# Fitting a minibinder to an isochorismatase family protein

How does a small protein cover a greasy surface that is interspersed with negative charges? This site on a bacterial isochorismatase family protein mixes tryptophan, methionine and alanine with aspartate and glutamate. Nonpolar groups benefit from burial, while carboxylates need water or polar partners.

Target sequence: MSTFKDRDKTALMVIDVQKAVVGWAWRSAEVVANINKLVAKARASSTPVVWVQHSDEEMTIGSEAWELMDDLTKPIDGEDVVQKNYRSSFESTNLDAVLEKLGVSNLLITGGETNNCVRHTAHAAIERGYDVVLVSDAHTTNDGPWGLNSVKAEDVVAEQNGSFSSYSLPGRQSTVSTTDEVRF

Starting binder, 67 residues: SAMPPLQLLRQLARRAEGGNVMSANLTPEERAQLRELSIRWMVHIRKIPEEEITDADIAAVIREMQQ

Predicted complex (target, then binder):
């Protein structure tokens, strides 16, 4: 399945479900509820949940913008929380070491933004040899302009889901599942 | 770095002298964006009903974002 010979575990990745990232995003309440369902499923099956929080000059640690969404289920003792400063959750972080320690070869990807931290992390993961499951109804983004043209968040989400539904590299692949379809 | 809406809000806010959404440093489109993002921040993050938001509230958010 993945490129890791001695790993067979799945981790649920909850990426940047923070007020300034998700709080004003398309269908944020429904996406957070789906993430909460996934966390509950993962915990019930003893599947690791790995939390990721972004910070930078615009979104400083401890600021209102940086806070996890109020309606998000919170990390518990024993769940890893990775702090990051760049789009990919792997860049300049301990995420690879965390996943190795947990024996993880398959990542379920959730959070925000679809076309930023989620996209960059998902691509980095499959490039690094992980299998990826993008949870189609558990990531979101904001309407853009990103550049000169307006782009609707709904279309960004749909395009990312389409892109990852049939993507593979030697020895690993991405698939897409809904929250309800996910089995741990 | 920061997510696009917050980054855009802060970038526009820093160009708006004295917290003034009508600053001459901004184009009419940029002024509309700054106002909209400031209102969306208050509505979606702070849970303030849109009908309660005043121009003074918008100016205060802009000044916060300049920091």
């Amino acid at each position: 399945m993945s490129t890791f010979k001695d790993r067979d575990k799945t981790a649920l990745m909850v990426i940047d479900v923070q007020k300034a990232v998700v709080g004003w995003a398309w269908r944020s309440a429904e996406v957070v509820a789906n993430i909460n369902k996934l966390v509950a499923k993962a915990r019930a099956s003893s599947t690791p949940v790995v939390w990721v929080q972004h910070s930078d000059e615009e979104m400083t640690i401890g600021s209102e913008a940086w806070e996890l969404m109020d309606d998000l289920t919170k990390p518990i003792d024993g769940e890893d929380v990775v702090q990051k400063n760049y789009r990919s959750s792997f860049e300049s972080t301990n995420l690879d070491a965390v996943l190795e320690k947990l024996g993880v070869s398959n990542l379920l990807i959730t959070g925000g933004e679809t076309n930023n931290c989620v996209r960059h992390t998902a691509h980095a993961a499959i490039e690094r040899g992980y299998d990826v499951v993008l949870v189609s109804d558990a990531h979101t983004t904001n309407d853009g302009p990103w550049g000169l043209n307006s782009v609707k968040a709904e279309d960004v989400v749909a395009e990312q889901n389409g892109s990852f539904s049939s993507y593979s590299l030697p020895g690993r692949q991405s698939t897409v599942s809904t929250t309800d379809e996910v089995r741990f | 770095s920061a997510m696009p809406p917050l980054q855009l809000l802060r970038q526009l806010a820093r160009r708006a002298e004295g917290g003034n959404v009508m600053s001459a440093n901004l184009t009419p489109e940029e002024r509309a964006q700054l106002r909209e993002l400031s209102i969306r921040w208050m509505v979606h993050i702070r849970k303030i009903p849109e009908e309660e938001i005043t121009d003074a509230d918008i100016a205060a958010v802009i000044r916060e974002m300049q920091q």

Every structure and binding outcome here comes from computation, and none is measured. Each step is compared with the parent, the best design so far.

Initially, the binder's helices 1 and 2 both meet the target's Trp24. Binder Arg10 and Arg14 form salt bridges with target Glu58, and binder Arg46 forms one with target Glu64.

## The N-terminal loop and helix 2

Q: Does phenylalanine in place of the binder's Met3 weaken the predicted interaction?

A: Yes, greatly. Met3, in the N-terminal loop, has no consistent target contact, and with the rigid ring the binder finds no reliable placement. The contacts do not reveal why. The starting design remains the parent.

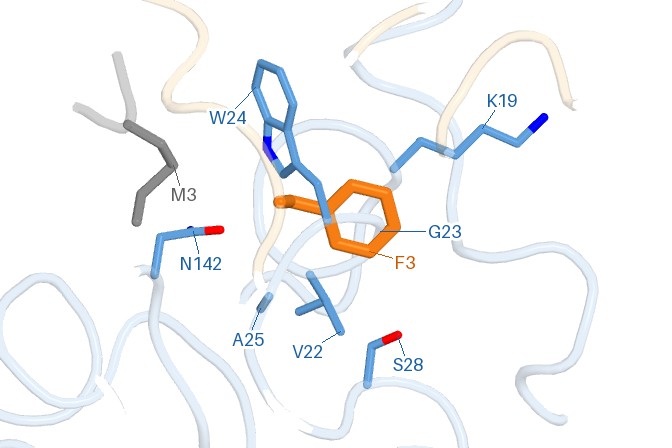
Phenylalanine in place of Met3, overlaid on the parent's pose near target Lys19, Trp24 and Asn142, with the old side chain gray, the new one orange and target residues blue. In every panel, a dashed line is a polar contact in that particular model; some don't hold up in repeat predictions, and the text doesn't count them.

Q: Weaker or stronger: the binder with phenylalanine in place of Trp41?

A: Much weaker, by prediction. From helix 2, Trp41 lies against the target's Ala20, Trp24, Glu64 and Ala65, whereas phenylalanine retains only Trp24. A single ring apparently cannot span the surface that the indole covers, so Trp41 stays.

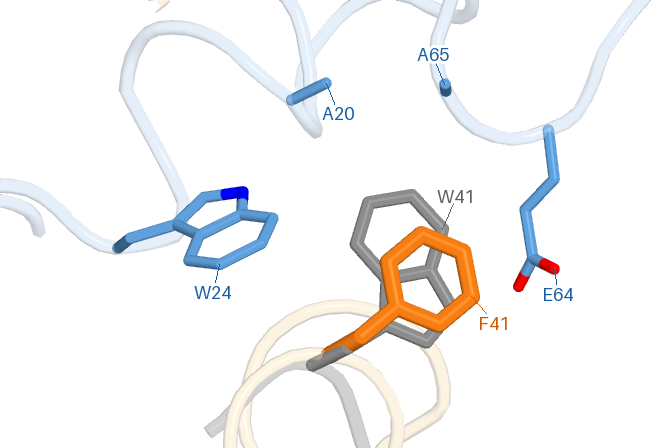
Phenylalanine in place of Trp41, with target Ala20, Trp24, Glu64 and Ala65.

Q: What's the binding verdict on leucine in place of the binder's Met3?

A: Very unfavorable in the model. Leucine preserves the nonpolar character of a residue with no regular target partner, yet the complex becomes too uncertain to interpret. No lost contact accounts for this, and the mutation is dropped.

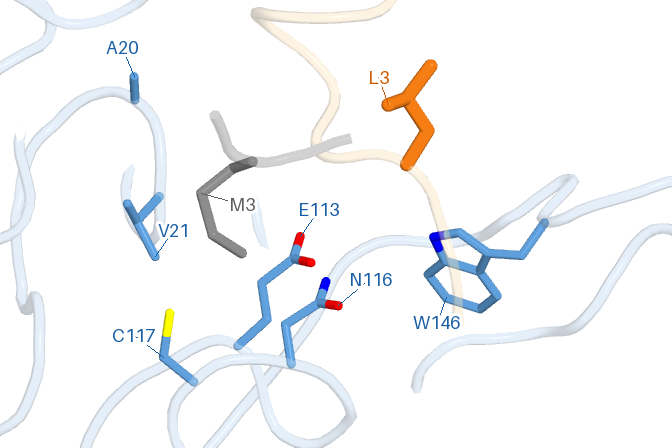
Leucine in place of Met3, overlaid on the parent's pose near target Val21, Glu113 and Cys117.

Q: Do isoleucine in place of the binder's Leu37 and lysine in place of its Arg46 improve binding?

A: No, predicted binding is far worse. In the parent's helix 2, Leu37 rests on target Trp24 and Arg46 pairs with target Glu64. The variant has no dependable pose. Isoleucine branches nearer the backbone and lysine lacks arginine's broad charged tip, so either could be responsible. Neither is kept.

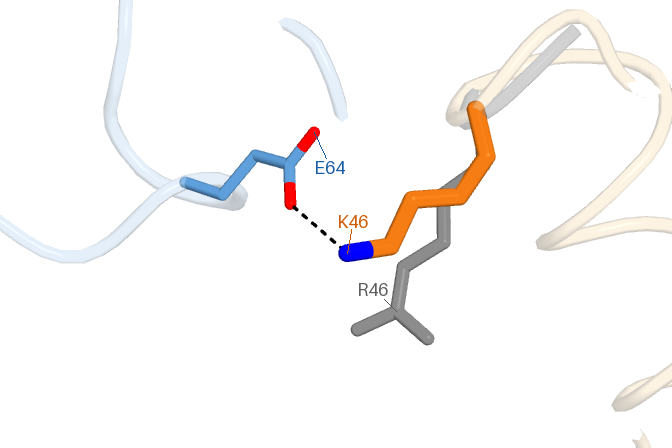
Lysine in place of Arg46, with target Glu64.

Q: I'm considering ordering the binder with tyrosine in place of Arg46. Does it bind better or worse than the parent?

A: Far worse, the prediction says. Arg46 both leans on target Glu64 and offsets its charge, and neutral tyrosine cannot make that salt bridge. Losing it may be why no convincing complex emerges. Arg46 stays.

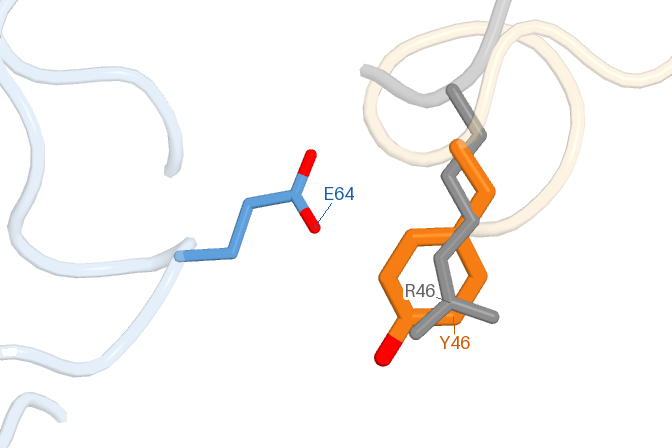
Tyrosine in place of Arg46, with target Glu64.

## The binder's first few residues

Q: Does arginine in place of the binder's Pro4 weaken the interaction?

A: No, the modelled interaction is essentially unaffected. Pro4, at the start of helix 1, only grazes target Glu113. Arginine forms a salt bridge with target Asp56, while binder Ile45 loses touch with target Gly23. Gain and loss may cancel, and the parent is unchanged.

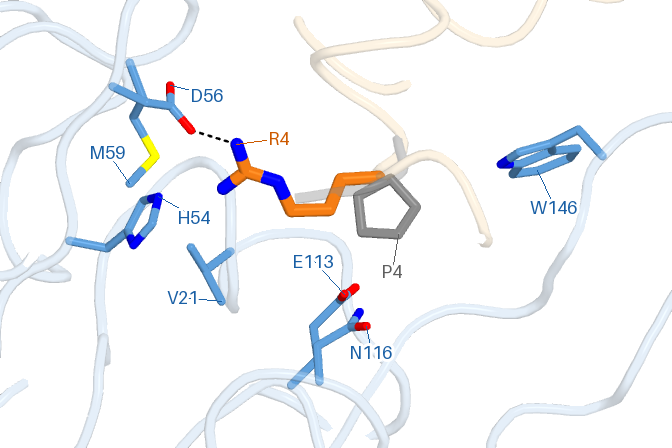
Arginine in place of Pro4, with target His54, Asp56 and Glu113.

Q: Weaker or stronger: the binder with leucine in place of Ser1?

A: Neither, as computed. Both side chains lack a lasting target contact at this end of the loop, so the extra hydrophobic surface presumably has nothing to cover. Ser1 remains.

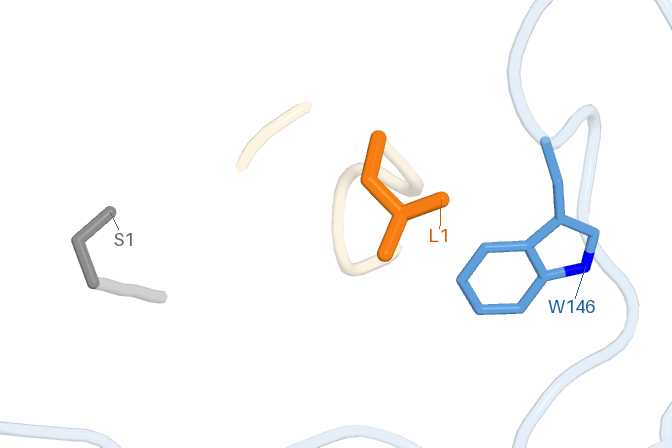
Leucine in place of Ser1 near target Trp146, with the parent overlaid on the new pose.

Q: What's the verdict on glycine in place of the binder's Ala2 together with isoleucine in place of its Leu6?

A: Indifferent, with no real change in predicted binding. Glycine brushes target Asn116, where alanine had no stable partner. In helix 1, isoleucine keeps leucine's contacts with target Ala20 and Met59 and adds Ala65, but binder Arg10 loses its salt bridge to target Glu58. This looks like an even trade, and the pair is not adopted.

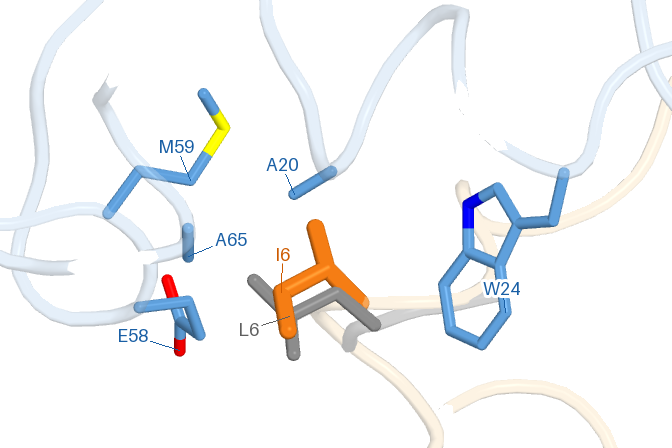
Isoleucine in place of Leu6, with target Ala20, Met59 and Ala65.

Q: Do histidine in place of the binder's Met3 and phenylalanine in place of its Trp41 improve binding?

A: No, they make predicted binding worse. Unlike the unengaged methionine, His3 hydrogen-bonds to target Asp16 and nestles against Val21, His54 and Cys117. Phe41 again holds only target Trp24. The loss is smaller than with Phe41 alone, suggesting that histidine recovers some ground in this pocket. The starting design is still the parent.

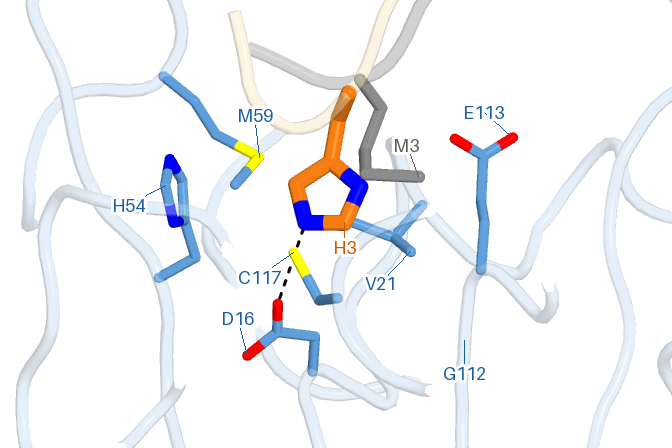
Histidine in place of Met3, with target Asp16, Val21, His54 and Cys117.

## Around the target's Trp24

Q: Suppose I order the binder with tyrosine in place of Leu37. Should I expect better or worse binding?

A: Expect much worse binding. Both residues lie against target Trp24, so the contacts alone do not explain the drop. The larger, stiffer ring may fit this part of helix 2 poorly. Leucine stays.

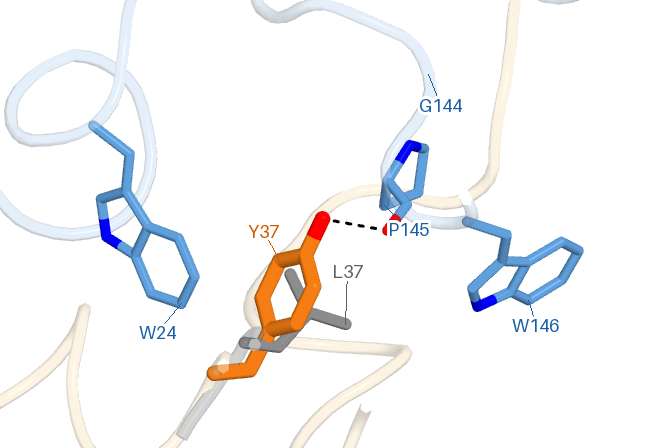
Tyrosine in place of Leu37, with target Trp24, Pro145 and Trp146.

Q: Does tryptophan in place of the binder's Pro5 weaken the interaction?

A: Yes, the predicted weakening is large. Pro5, early in helix 1, sits against target Trp24 and Asn142. With tryptophan there is no trustworthy pose, plausibly because the indole is too bulky for that space. It is discarded.

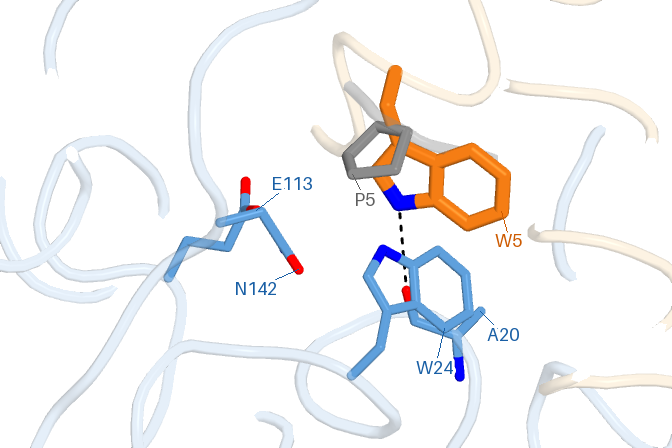
Tryptophan in place of Pro5, with target Trp24, Glu113 and Asn142.

Q: Weaker or stronger: the binder with leucine in place of Pro5 and glutamate in place of Ala24?

A: Stronger, by prediction. Leu5 keeps proline's partners, target Trp24 and Asn142, while binder position 24 lies in a loop with no persistent target contact before or after. Binder Leu6 leaves target Ala20, but the N-terminal loop settles in: Ser1's backbone hydrogen-bonds to target Arg87, Ala2 meets His54, and Met3 meets Ala20.

Removing proline may free the backbone to adjust, though neither mutation is tested alone. Both carry forward in the new parent.

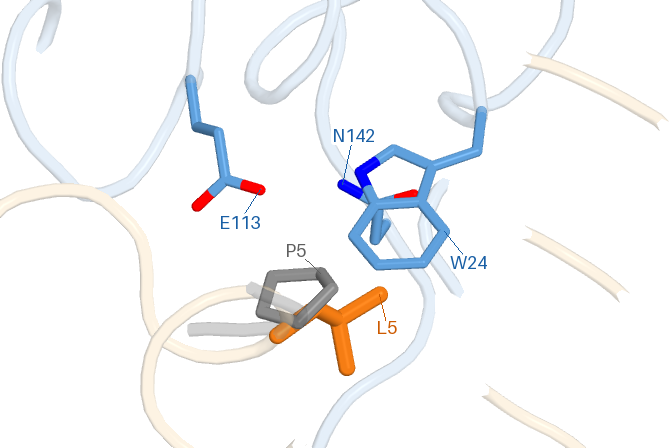
Leucine in place of Pro5, with target Trp24, Glu113 and Asn142.

## Near the target's His54 and Asp56

Q: What's the binding verdict on arginine in place of Pro4 in this new parent?

A: Unfavorable, with weaker computed binding. Binder Pro4 now rests on target Asn116, and arginine exchanges that for the Asp56 salt bridge. Binder Leu6 regains target Ala20, but the newly won contacts of Ser1, Ala2 and Met3 disappear. A once neutral mutation seems costly when there is a seated loop to dislodge. Pro4 stays.

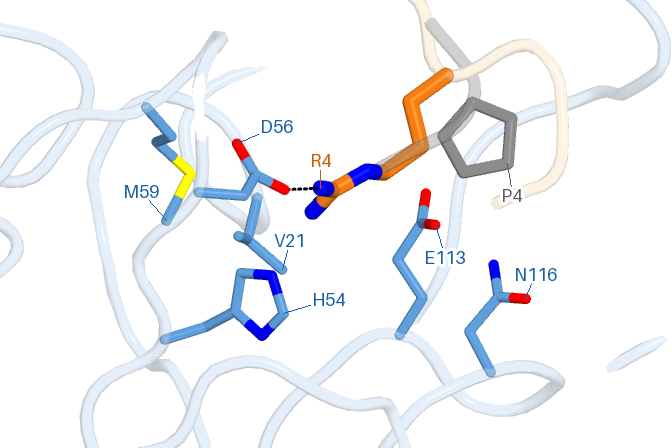
Arginine in place of Pro4, with target Asp56, Glu113 and Asn116.

Q: Does phenylalanine in place of the binder's Met3 improve binding in the present parent?

A: Yes, according to the model. Met3 touches target Ala20 and Val21, whereas the ring fills a pocket lined by Val21, His54, Met59, Glu113 and Cys117. Binder Ala2 leaves His54 and makes backbone hydrogen bonds to target Asp56 and Arg87, while Ser1 gives up Arg87 and rests against Glu58.

The same mutation fares very badly in the starting design. Probably the background with Leu5 and Glu24 positions the loop so that the ring can enter. Phe3 joins the parent.

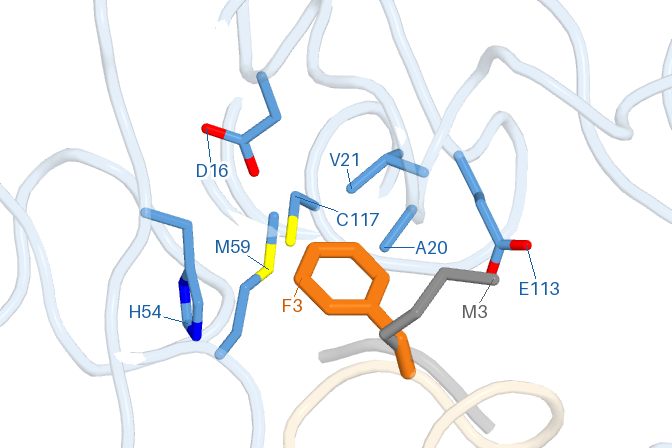
Phenylalanine in place of Met3, with target Val21, His54, Met59, Glu113 and Cys117.

Q: I'm weighing an order for the binder with tyrosine in place of Ala2 and methionine in place of Leu37. Is it better or worse than the parent?

A: Worse; predicted binding drops sharply. Tyr2 lies against target His54, Tyr86 and Arg87 and makes a backbone hydrogen bond to Asn116, but forfeits alanine's bonds to Asp56 and Arg87. Met37 presses on target Trp24, which leucine only skims in this parent, and binder Leu6 gains target Ala65.

Meanwhile, binder Ser1 and Arg40 lose hydrogen bonds to target Asp56 and the Trp24 backbone, respectively. The added packing apparently cannot repay these losses. Blame cannot be divided between the mutations, and both are dropped.

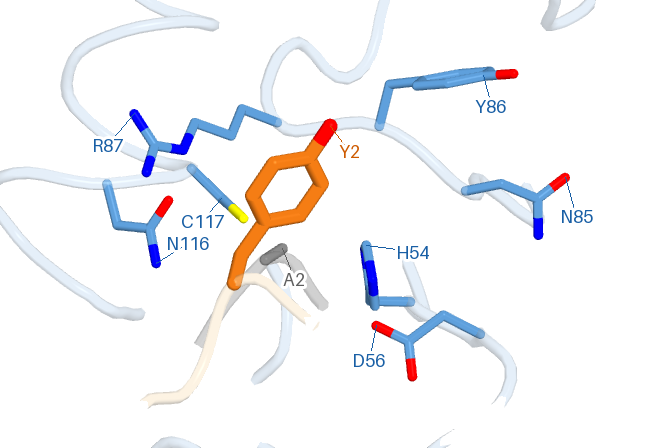
Tyrosine in place of Ala2, with target His54, Asp56, Tyr86, Arg87 and Asn116.

## Helix 1 and the loop before it

Q: Does phenylalanine in place of the binder's Leu9 weaken the interaction?

A: No, the modelled interaction tightens. Both side chains reach target Trp24 from helix 1, but a flat aromatic ring may cover the indole better. Binder Leu37 also settles more firmly on that tryptophan. Phe9 enters the parent.

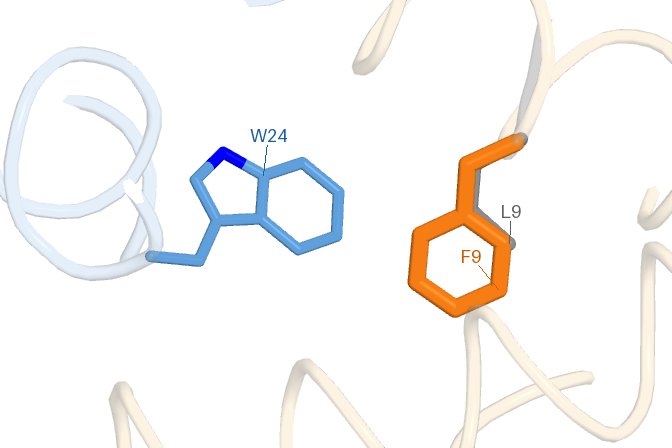
Phenylalanine in place of Leu9, with target Trp24.

Q: Weaker or stronger: the binder with threonine in place of Leu6 and proline in place of Arg10?

A: Far weaker, as predicted. Leu6 covers target Ala20, Glu58 and Met59, and Arg10 grips Glu58 through a salt bridge and a hydrogen bond to its backbone. The variant has no credible docked arrangement. Threonine offers less nonpolar surface, and proline removes the charge and may kink helix 1. Either could contribute, and neither is kept.

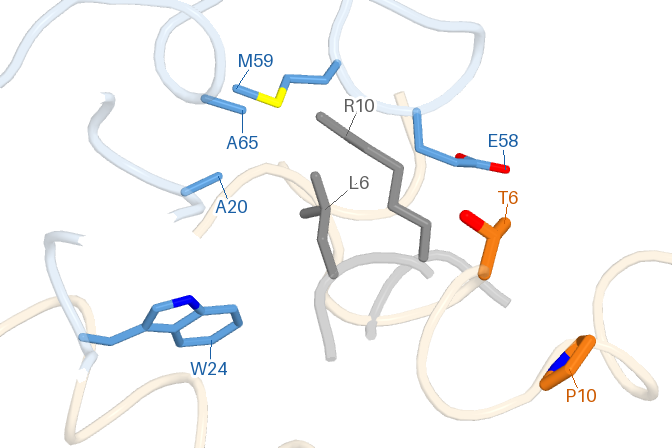
Threonine in place of Leu6 and proline in place of Arg10, overlaid on the parent's pose near target Ala20, Glu58 and Met59.

Q: What's the binding verdict on tryptophan in place of the binder's Ala2?

A: Unfavorable, with weaker binding expected. Alanine's backbone hydrogen bonds to target Asp56 and Arg87 give way to glancing contacts with Asp56 and Asn116. As with tyrosine, a large ring seems to pull this backbone away from those partners. Ala2 stays.

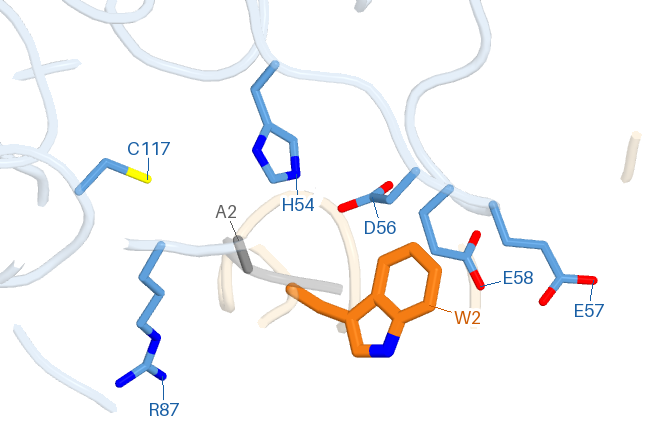
Tryptophan in place of Ala2, with target His54, Asp56 and Arg87.

## What this target wants from a binder

The best design carries Phe3, Leu5, Phe9 and Glu24. Its modelled interface is confident, and its predicted binding is far better than the starting design's.

Final sequence: SAFPLLQLFRQLARRAEGGNVMSENLTPEERAQLRELSIRWMVHIRKIPEEEITDADIAAVIREMQQ

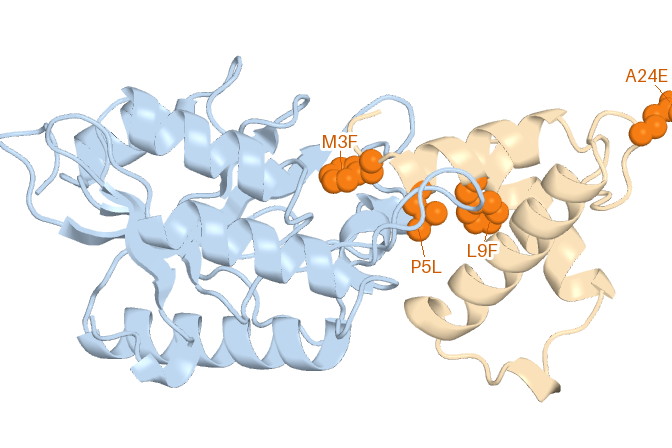
The final complex, with the target pale blue, the binder pale orange and side chains that differ from the start as orange spheres.

The predictions favor surrounding the target's Trp24 with closely fitted side chains: binder Leu5, Phe9, Leu37, Trp41, His44 and Ile45. Position 41 appears to need tryptophan's full reach, and position 9 does better with phenylalanine than leucine. Leu6 covers the neighboring target Ala20 and Met59.

They also favor phenylalanine at binder position 3, in the pocket by target Val21, His54 and Cys117, though that benefit appears only with Leu5 and Glu24 present. Beside it, a small residue at position 2 lets the backbone bond to target Asp56 and Arg87.

The favored design answers the acidic surface with arginines, Arg10 and Arg14 for target Glu58 and Arg46 for target Glu64, while Arg40 hydrogen-bonds to the target's Trp24 backbone and Asn142. One possible repulsion remains untested: the binder's own Glu64, in helix 3, lies near the target's Glu64.

The predictions argue against tryptophan at binder positions 2 and 5, tyrosine at 37 and 46, and a smaller ring at 41. They also disfavor arginine at position 4 once the N-terminal loop is seated, since its new salt bridge comes at the expense of the loop's contacts.